The target is a MarR family winged helix-turn-helix transcriptional regulator from Rhizobiaceae.

Target sequence: MSTRPDPDALGFVLIDVARMLRSAFERRIATAGLGLTPGEARTLVRIATLEGSRQLEIAQQMGIEPMTLSTYLDRLQSLGFIERRADPADRRAKLIHTTPAAAEVIARIRVEQIELMRLVTDGIGEEDLSLMRARMKHLRANLSALEEGGGAPSLASQAIR

Starting minibinder sequence: GKLFYPAGMSTPEEKKKAADEIIKRIREYKAQGMKLPTIGKQLAEDLKGSDKEFLADVFDLAINKLAKERDRFAMEVVFAAAFLLN

Computed backbone of the complex, before any changes:
Amino acid sequence: MSTRPDPDALGFVLIDVARMLRSAFERRIATAGLGLTPGEARTLVRIATLEGSRQLEIAQQMGIEPMTLSTYLDRLQSLGFIERRADPADRRAKLIHTTPAAAEVIARIRVEQIELMRLVTDGIGEEDLSLMRARMKHLRANLSALEEGGGAPSLASQAIR
Amino acid sequence: GKLFYPAGMSTPEEKKKAADEIIKRIREYKAQGMKLPTIGKQLAEDLKGSDKEFLADVFDLAINKLAKERDRFAMEVVFAAAFLLN
């Protein structure tokens, strides 16, 4: 091992790519004229993937503080894009749902995601992208196991420098 | 007209044909002067009752094709229809 950390070690590259993707997406949303901040847009799309989830679950999935999520939800609700419903199984809990009014803005956000990924993946063939997606899903599964107190990381995750 | 895709359809060829049919329908509605939100609602109604797993794969194919063609309008329609069908 060299005396310096390798800047192209897989772990560093993954962190850099994730940070750069978020920054690029935020710039696209900021100029898209949607009437939403980048945080609000990310939240709305995440809610659409997690229909009927509790607020705490959404905050955990997004990796943000519950109070930060609460602020986003208040704004999205005021715009009519989400609603909070009582959980039939536990009336002390609220389930978060999108509304039909959100259809257009969600579609616009999703197109911005697609256009950004097209630019980012330029020069990479479809077979390689498919394989990359499968490998990234495998990494995500191993990371989920670690969060649940699972066993040692797989040999693939142990190769990160 | 209705675009009905029953359970049991699963081949790559069936998915490609369905994606092309959906894209053609969107473009026909646009040529008729329909606006994007109206096309999204109409496409969702056209697809109502279709097998959801099949549609998810078909929508992915349609989006991939439309992104290569840079047809932003049609992509927004597909995403809006997919949302309304959930």

All structures and outcomes here come from a prediction model, and none has been confirmed by experiment.

What happens when the binder's arginine 72 is mutated to phenylalanine and its phenylalanine 79 to tyrosine? The candidate ranks far worse than the starting design, and the model cannot place it reliably. Both residues lie in the binder's fourth helix. Arg72 forms a salt bridge with target Glu112 and touches Val111, while Phe79 rests against target Ala107, Arg110, Val111 and Ile114. Losing the charge pair or pushing a hydroxyl into a largely nonpolar patch could each be responsible.

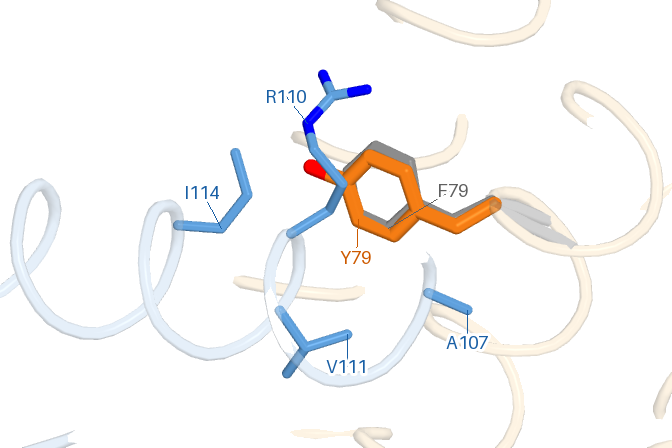
Phenylalanine 79 to tyrosine, overlaid on the earlier pose near target Ala107, Arg110, Val111 and Ile114, with the old side chain gray, the new one orange and target residues blue. Here and below, any dashes link polar atoms that lie close in one sampled model; only those that persist from model to model count as bonds in the text.

How does alanine 67 to leucine, in the binder's third helix, fare? It comes out ahead in the prediction and becomes the running best. Alanine only grazes target Ile114 and Arg118, whereas leucine packs against both, probably filling a gap with nonpolar surface. Elsewhere, binder Leu36 gains target Glu104 and binder Leu84 gains target Pro100, while binder Ile63 loses target Ile114.

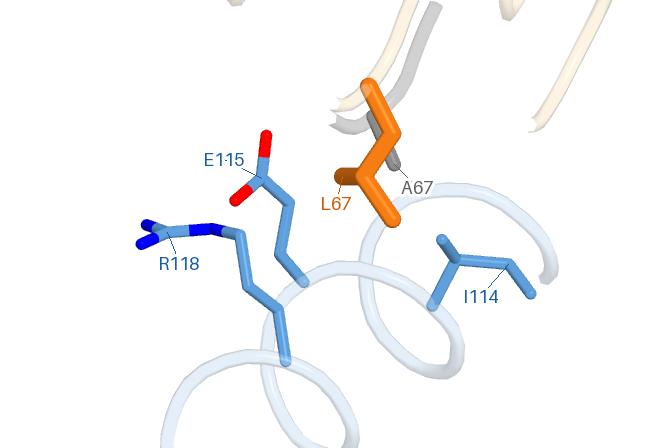
Alanine 67 to leucine, with target Ile114, Glu115 and Arg118.

What about changing the binder's phenylalanine 79 to tryptophan? This is computed to be strongly unfavorable, leaving no dependable pose. The site formed by target Ala107, Arg110, Val111 and Ile114 may fit a single ring too closely to accept tryptophan's two.

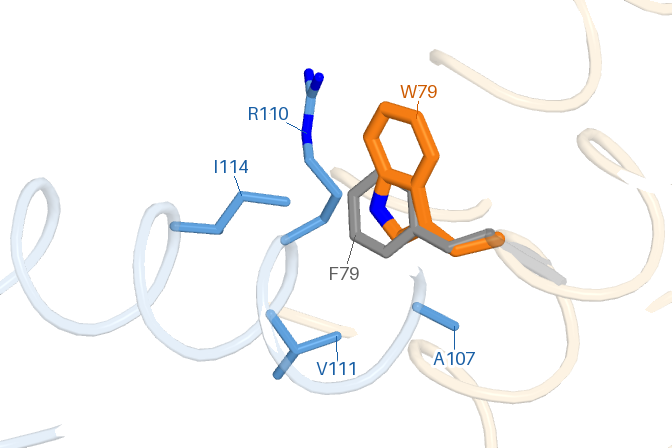
Phenylalanine 79 to tryptophan, with target Ala107, Arg110, Val111 and Ile114.

What follows from glutamate 76 to lysine together with leucine 84 to glutamate, both in the binder's fourth helix? The candidate is much less likely to bind, by the model, and its placement is uncertain. In the running best, Glu76 lies against target Arg108 and Val111, and Leu84 against target Pro100 and Ala103. Lysine might repel Arg108, and glutamate puts charge on a nonpolar contact, but their effects cannot be separated.

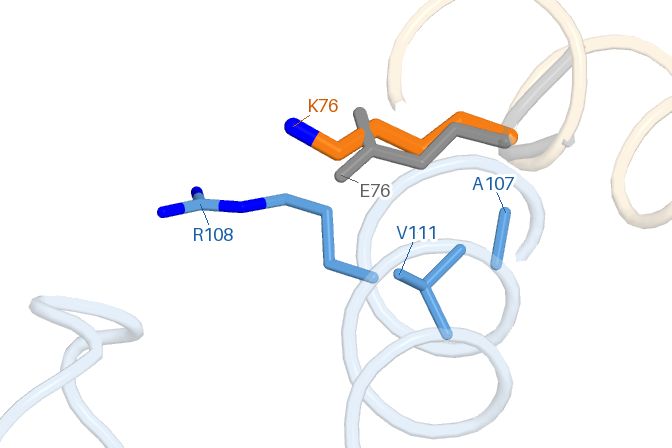
Glutamate 76 to lysine, with target Ala107, Arg108 and Val111.

How does the model respond to phenylalanine 83 to alanine, late in the binder's fourth helix? The candidate ranks about level with the running best, which stays. The ring touches target Thr98, Thr99, Ala102, Ala103 and Ile106, and alanine keeps only Ala103. Binder Leu36 also loses target Glu104, and binder Phe79 loses target Ile114. The ring's many contacts apparently add little.

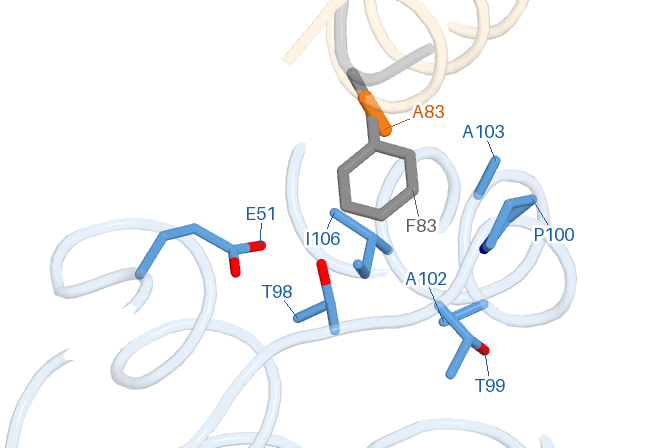
Phenylalanine 83 to alanine, with target Thr98, Thr99, Ala103 and Ile106.

What does lysine 24 to glutamate do in the binder's first helix? It is computed to be roughly neutral and is not kept. Neither side chain holds a steady contact with the target, which probably explains why reversing the charge matters so little.

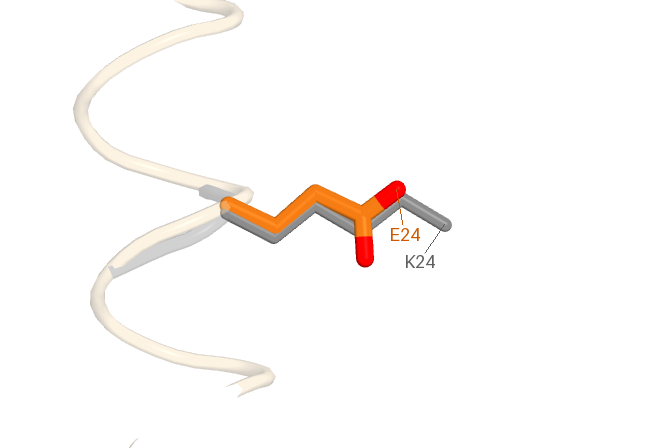
Lysine 24 to glutamate, with no target residue near enough to draw.

How do the binder mutations glutamate 76 to aspartate and alanine 80 to glycine fare together? They come out far behind in the prediction, with no trustworthy pose. Aspartate keeps the charge but has less chain to lay against target Arg108 and Val111. Glycine removes the methyl group that touches target Ala103 and may loosen the binder's fourth helix. Either could account for the drop.

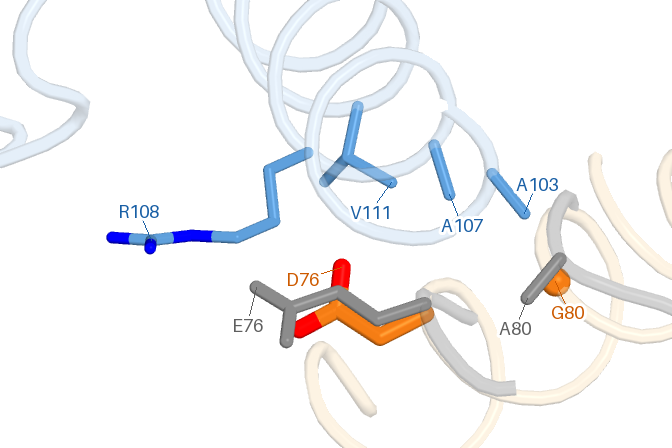
Glutamate 76 to aspartate and alanine 80 to glycine, with target Ala103, Ala107, Arg108 and Val111.

What if the binder's phenylalanine 83 becomes tryptophan? The candidate is far inferior by the score. Tryptophan hydrogen-bonds to target Thr98 and packs against Thr98, Thr99, Pro100 and Ala103, but gives up Ala102 and Ile106, while binder Leu84 loses target Pro100. Since alanine is tolerated here, lost contacts alone are a poor explanation, and the extra bulk may disturb how the helix sits.

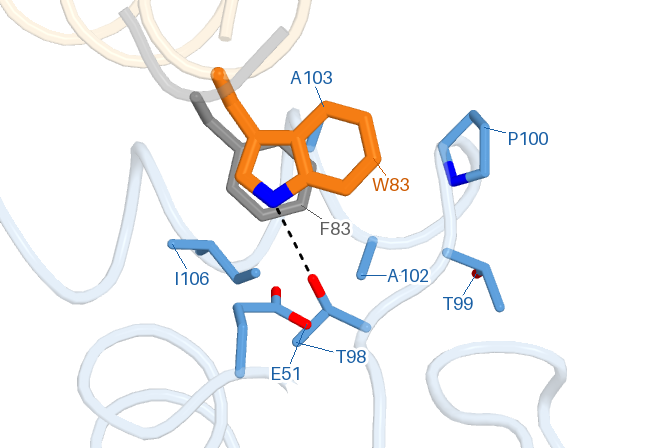
Phenylalanine 83 to tryptophan, with target Thr98, Thr99, Pro100 and Ala103.

And phenylalanine 83 to glutamate? This ranks far worse than the running best, and the model finds no convincing placement. The ring is dispensable, so the likelier trouble is a negative charge beside target Ala103 and Ile106, with target Glu51 also nearby.

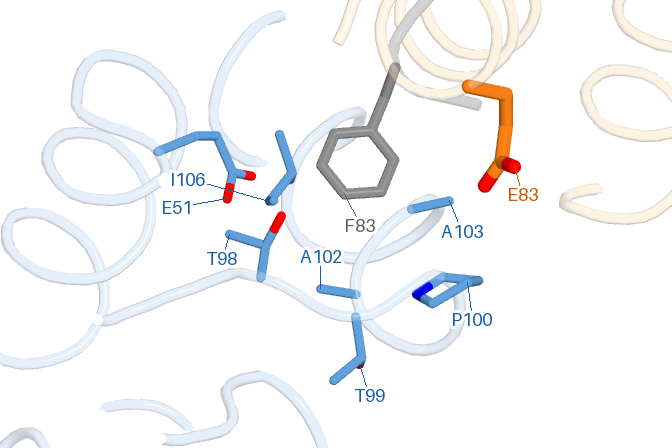
Phenylalanine 83 to glutamate, overlaid on the earlier pose near target Glu51, Ala103 and Ile106.

What comes of lysine 68 to histidine, in the binder's third helix? The candidate is about as likely to bind, by the model, and the running best stands. Lys68 pairs with target Glu126 in the starting design, but has no steady contact in the running best, and histidine makes none either.

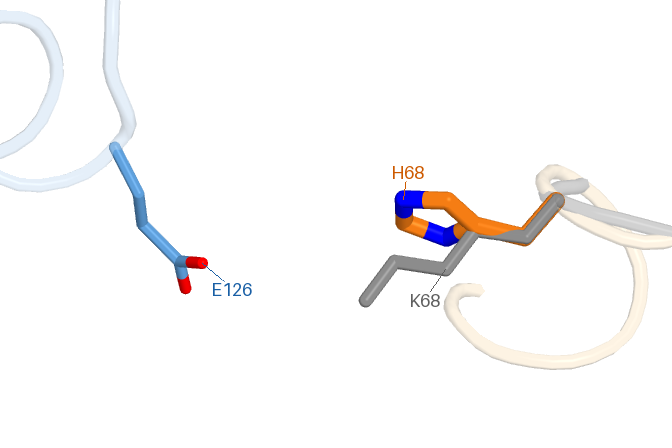
Lysine 68 to histidine, with target Glu126.

Where does the binder mutation glutamate 76 to isoleucine lead? It is computed to be favorable and gives a new running best. Isoleucine packs against the same target residues, Arg108 and Val111, which suggests that this site values nonpolar surface over negative charge. Binder Leu67 also gains target Glu115, while binder Pro37 loses its packing against target Glu104.

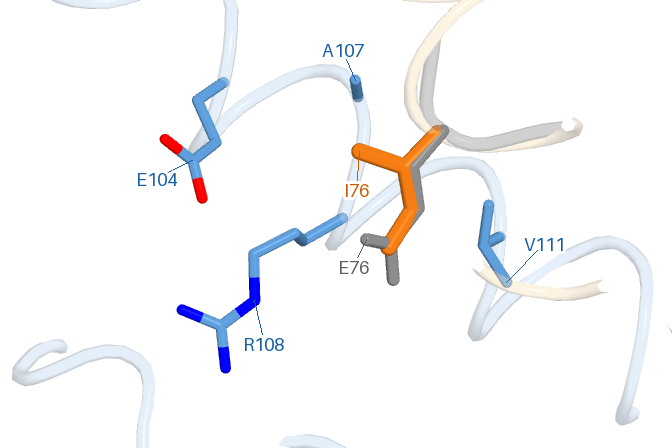
Glutamate 76 to isoleucine, with target Glu104, Ala107, Arg108 and Val111.

What is the effect of changing the binder's leucine 67 to valine? The candidate falls far behind in the prediction and cannot be positioned with confidence. Leucine spans target Ile114, Glu115 and Arg118, which valine may be too short to do. Yet the smaller alanine supports a pose in the starting design, so valine's branching near the backbone, awkward in a helix, may also matter.

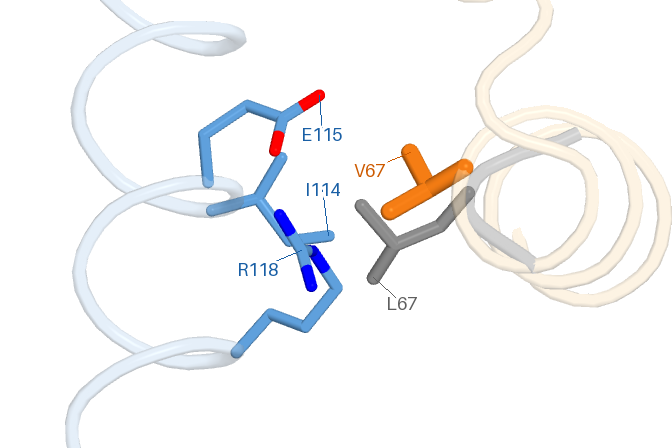
Leucine 67 to valine, overlaid on the earlier pose near target Ile114, Glu115 and Arg118.

How does the binder do with lysine 68 to alanine plus arginine 70 to threonine, in the adjoining loop? It is about equal by the score, so neither mutation is carried forward. Lys68, which in this running best forms a salt bridge with target Glu126, gives way to an alanine that only brushes target Arg118. Threonine makes no steady contact but removes a positive charge near Arg118, and binder Leu67 gains a backbone hydrogen bond to that arginine. These changes may cancel, or each may be minor.

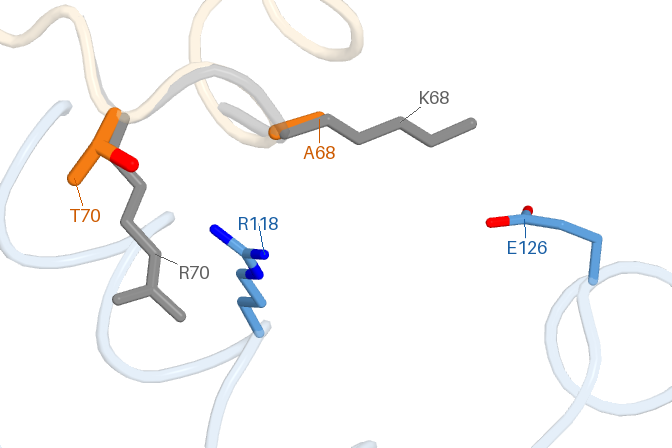
Lysine 68 to alanine and arginine 70 to threonine, with target Arg118 and Glu126.

What happens with leucine 67 to phenylalanine alongside leucine 84 to threonine in the binder? The candidate ranks worse. Phenylalanine keeps target Glu115 and Arg118 but loses Ile114, and threonine lets go of target Pro100 and Ala103. Binder Arg72 also loses target Val111. Although binder Asn64 gains a hydrogen bond to target Arg118 and binder Arg70 no longer crowds that charge, the lost nonpolar packing seems to weigh more. Neither mutation can be singled out.

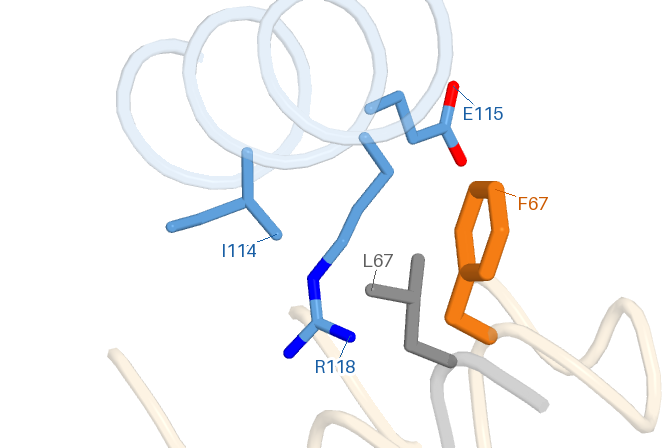
Leucine 67 to phenylalanine, with target Ile114, Glu115 and Arg118.

What about the binder mutations alanine 80 to methionine and phenylalanine 83 to histidine? The pair is superior by the score and becomes the running best. Methionine keeps alanine's contact with target Ala103 and extends to Glu104. Histidine trades the ring's broad packing for a hydrogen bond to the backbone of target Thr99, while still touching Ala103. This candidate alone cannot show which mutation helps.

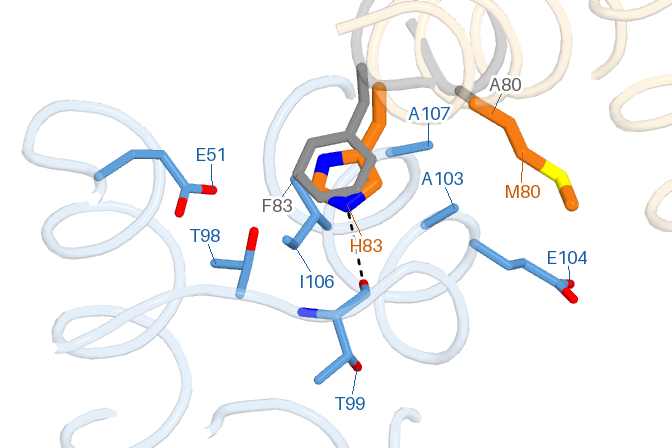
Alanine 80 to methionine and phenylalanine 83 to histidine, with target Thr99, Ala103 and Glu104.

How does proline 37 to valine, in the binder's second helix, compare? It comes out even in the prediction and is not adopted. Valine packs against target Glu104, which proline only skims, but this peripheral contact seems to count for little.

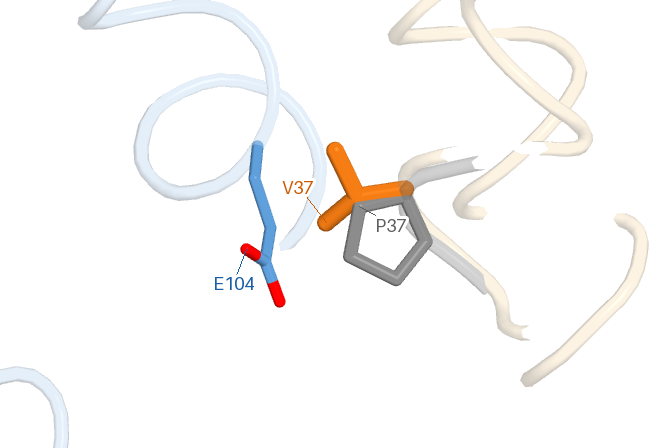
Proline 37 to valine, with target Glu104.

What if the binder's histidine 83 returns to phenylalanine? The candidate ranks about the same, so histidine stays. The hydrogen bond is replaced by packing against target Thr98, Thr99, Ala103 and Ile106. With Met80 present either residue serves, which points to methionine as the main source of the pair's gain.

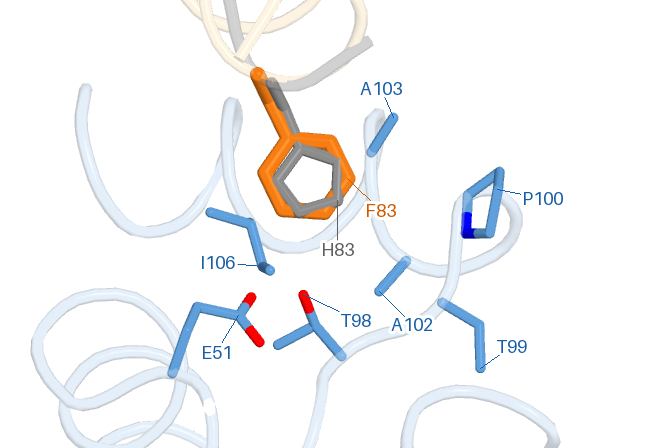
Histidine 83 to phenylalanine, with target Thr98, Thr99, Ala103 and Ile106.

The best design overall carries alanine 67 to leucine, glutamate 76 to isoleucine, alanine 80 to methionine and phenylalanine 83 to histidine. It ranks far better than the start, with a confidently predicted interface.

Final sequence: GKLFYPAGMSTPEEKKKAADEIIKRIREYKAQGMKLPTIGKQLAEDLKGSDKEFLADVFDLAINKLLKERDRFAMIVVFMAAHLLN

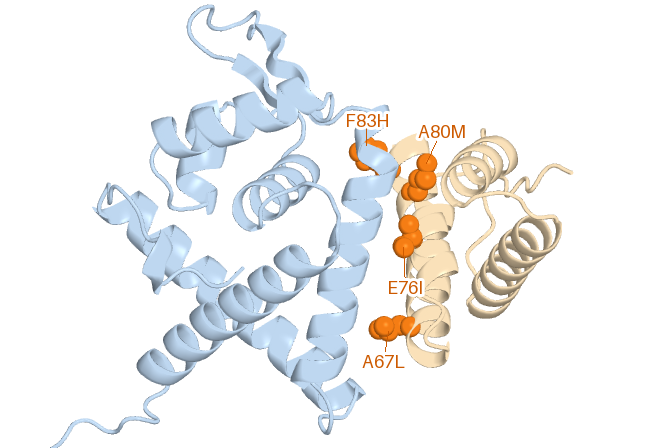
The final complex, with the target pale blue, the binder pale orange and side chains that differ from the start as orange spheres.

The predictions favor a binder that lays well-fitted nonpolar side chains along the target helix from Ala103 to Arg118. On the binder, that means Leu67 against target Ile114 and Arg118, Ile76 against Arg108 and Val111, Phe79 against Ala107 through Ile114, and Met80 against Ala103 and Glu104. Binder Arg72, which finally pairs with target Glu112 and Glu115, and binder Leu84 look worth keeping, though each is changed only alongside another mutation.

Binder position 83 accepts alanine, phenylalanine or histidine, and the changes tried at 24, 37, 68 and 70 make little difference. The predictions disfavor valine at 67, tryptophan at 79, and tryptophan or glutamate at 83. On this surface, fit appears to matter more than added bulk or an extra hydrogen bond.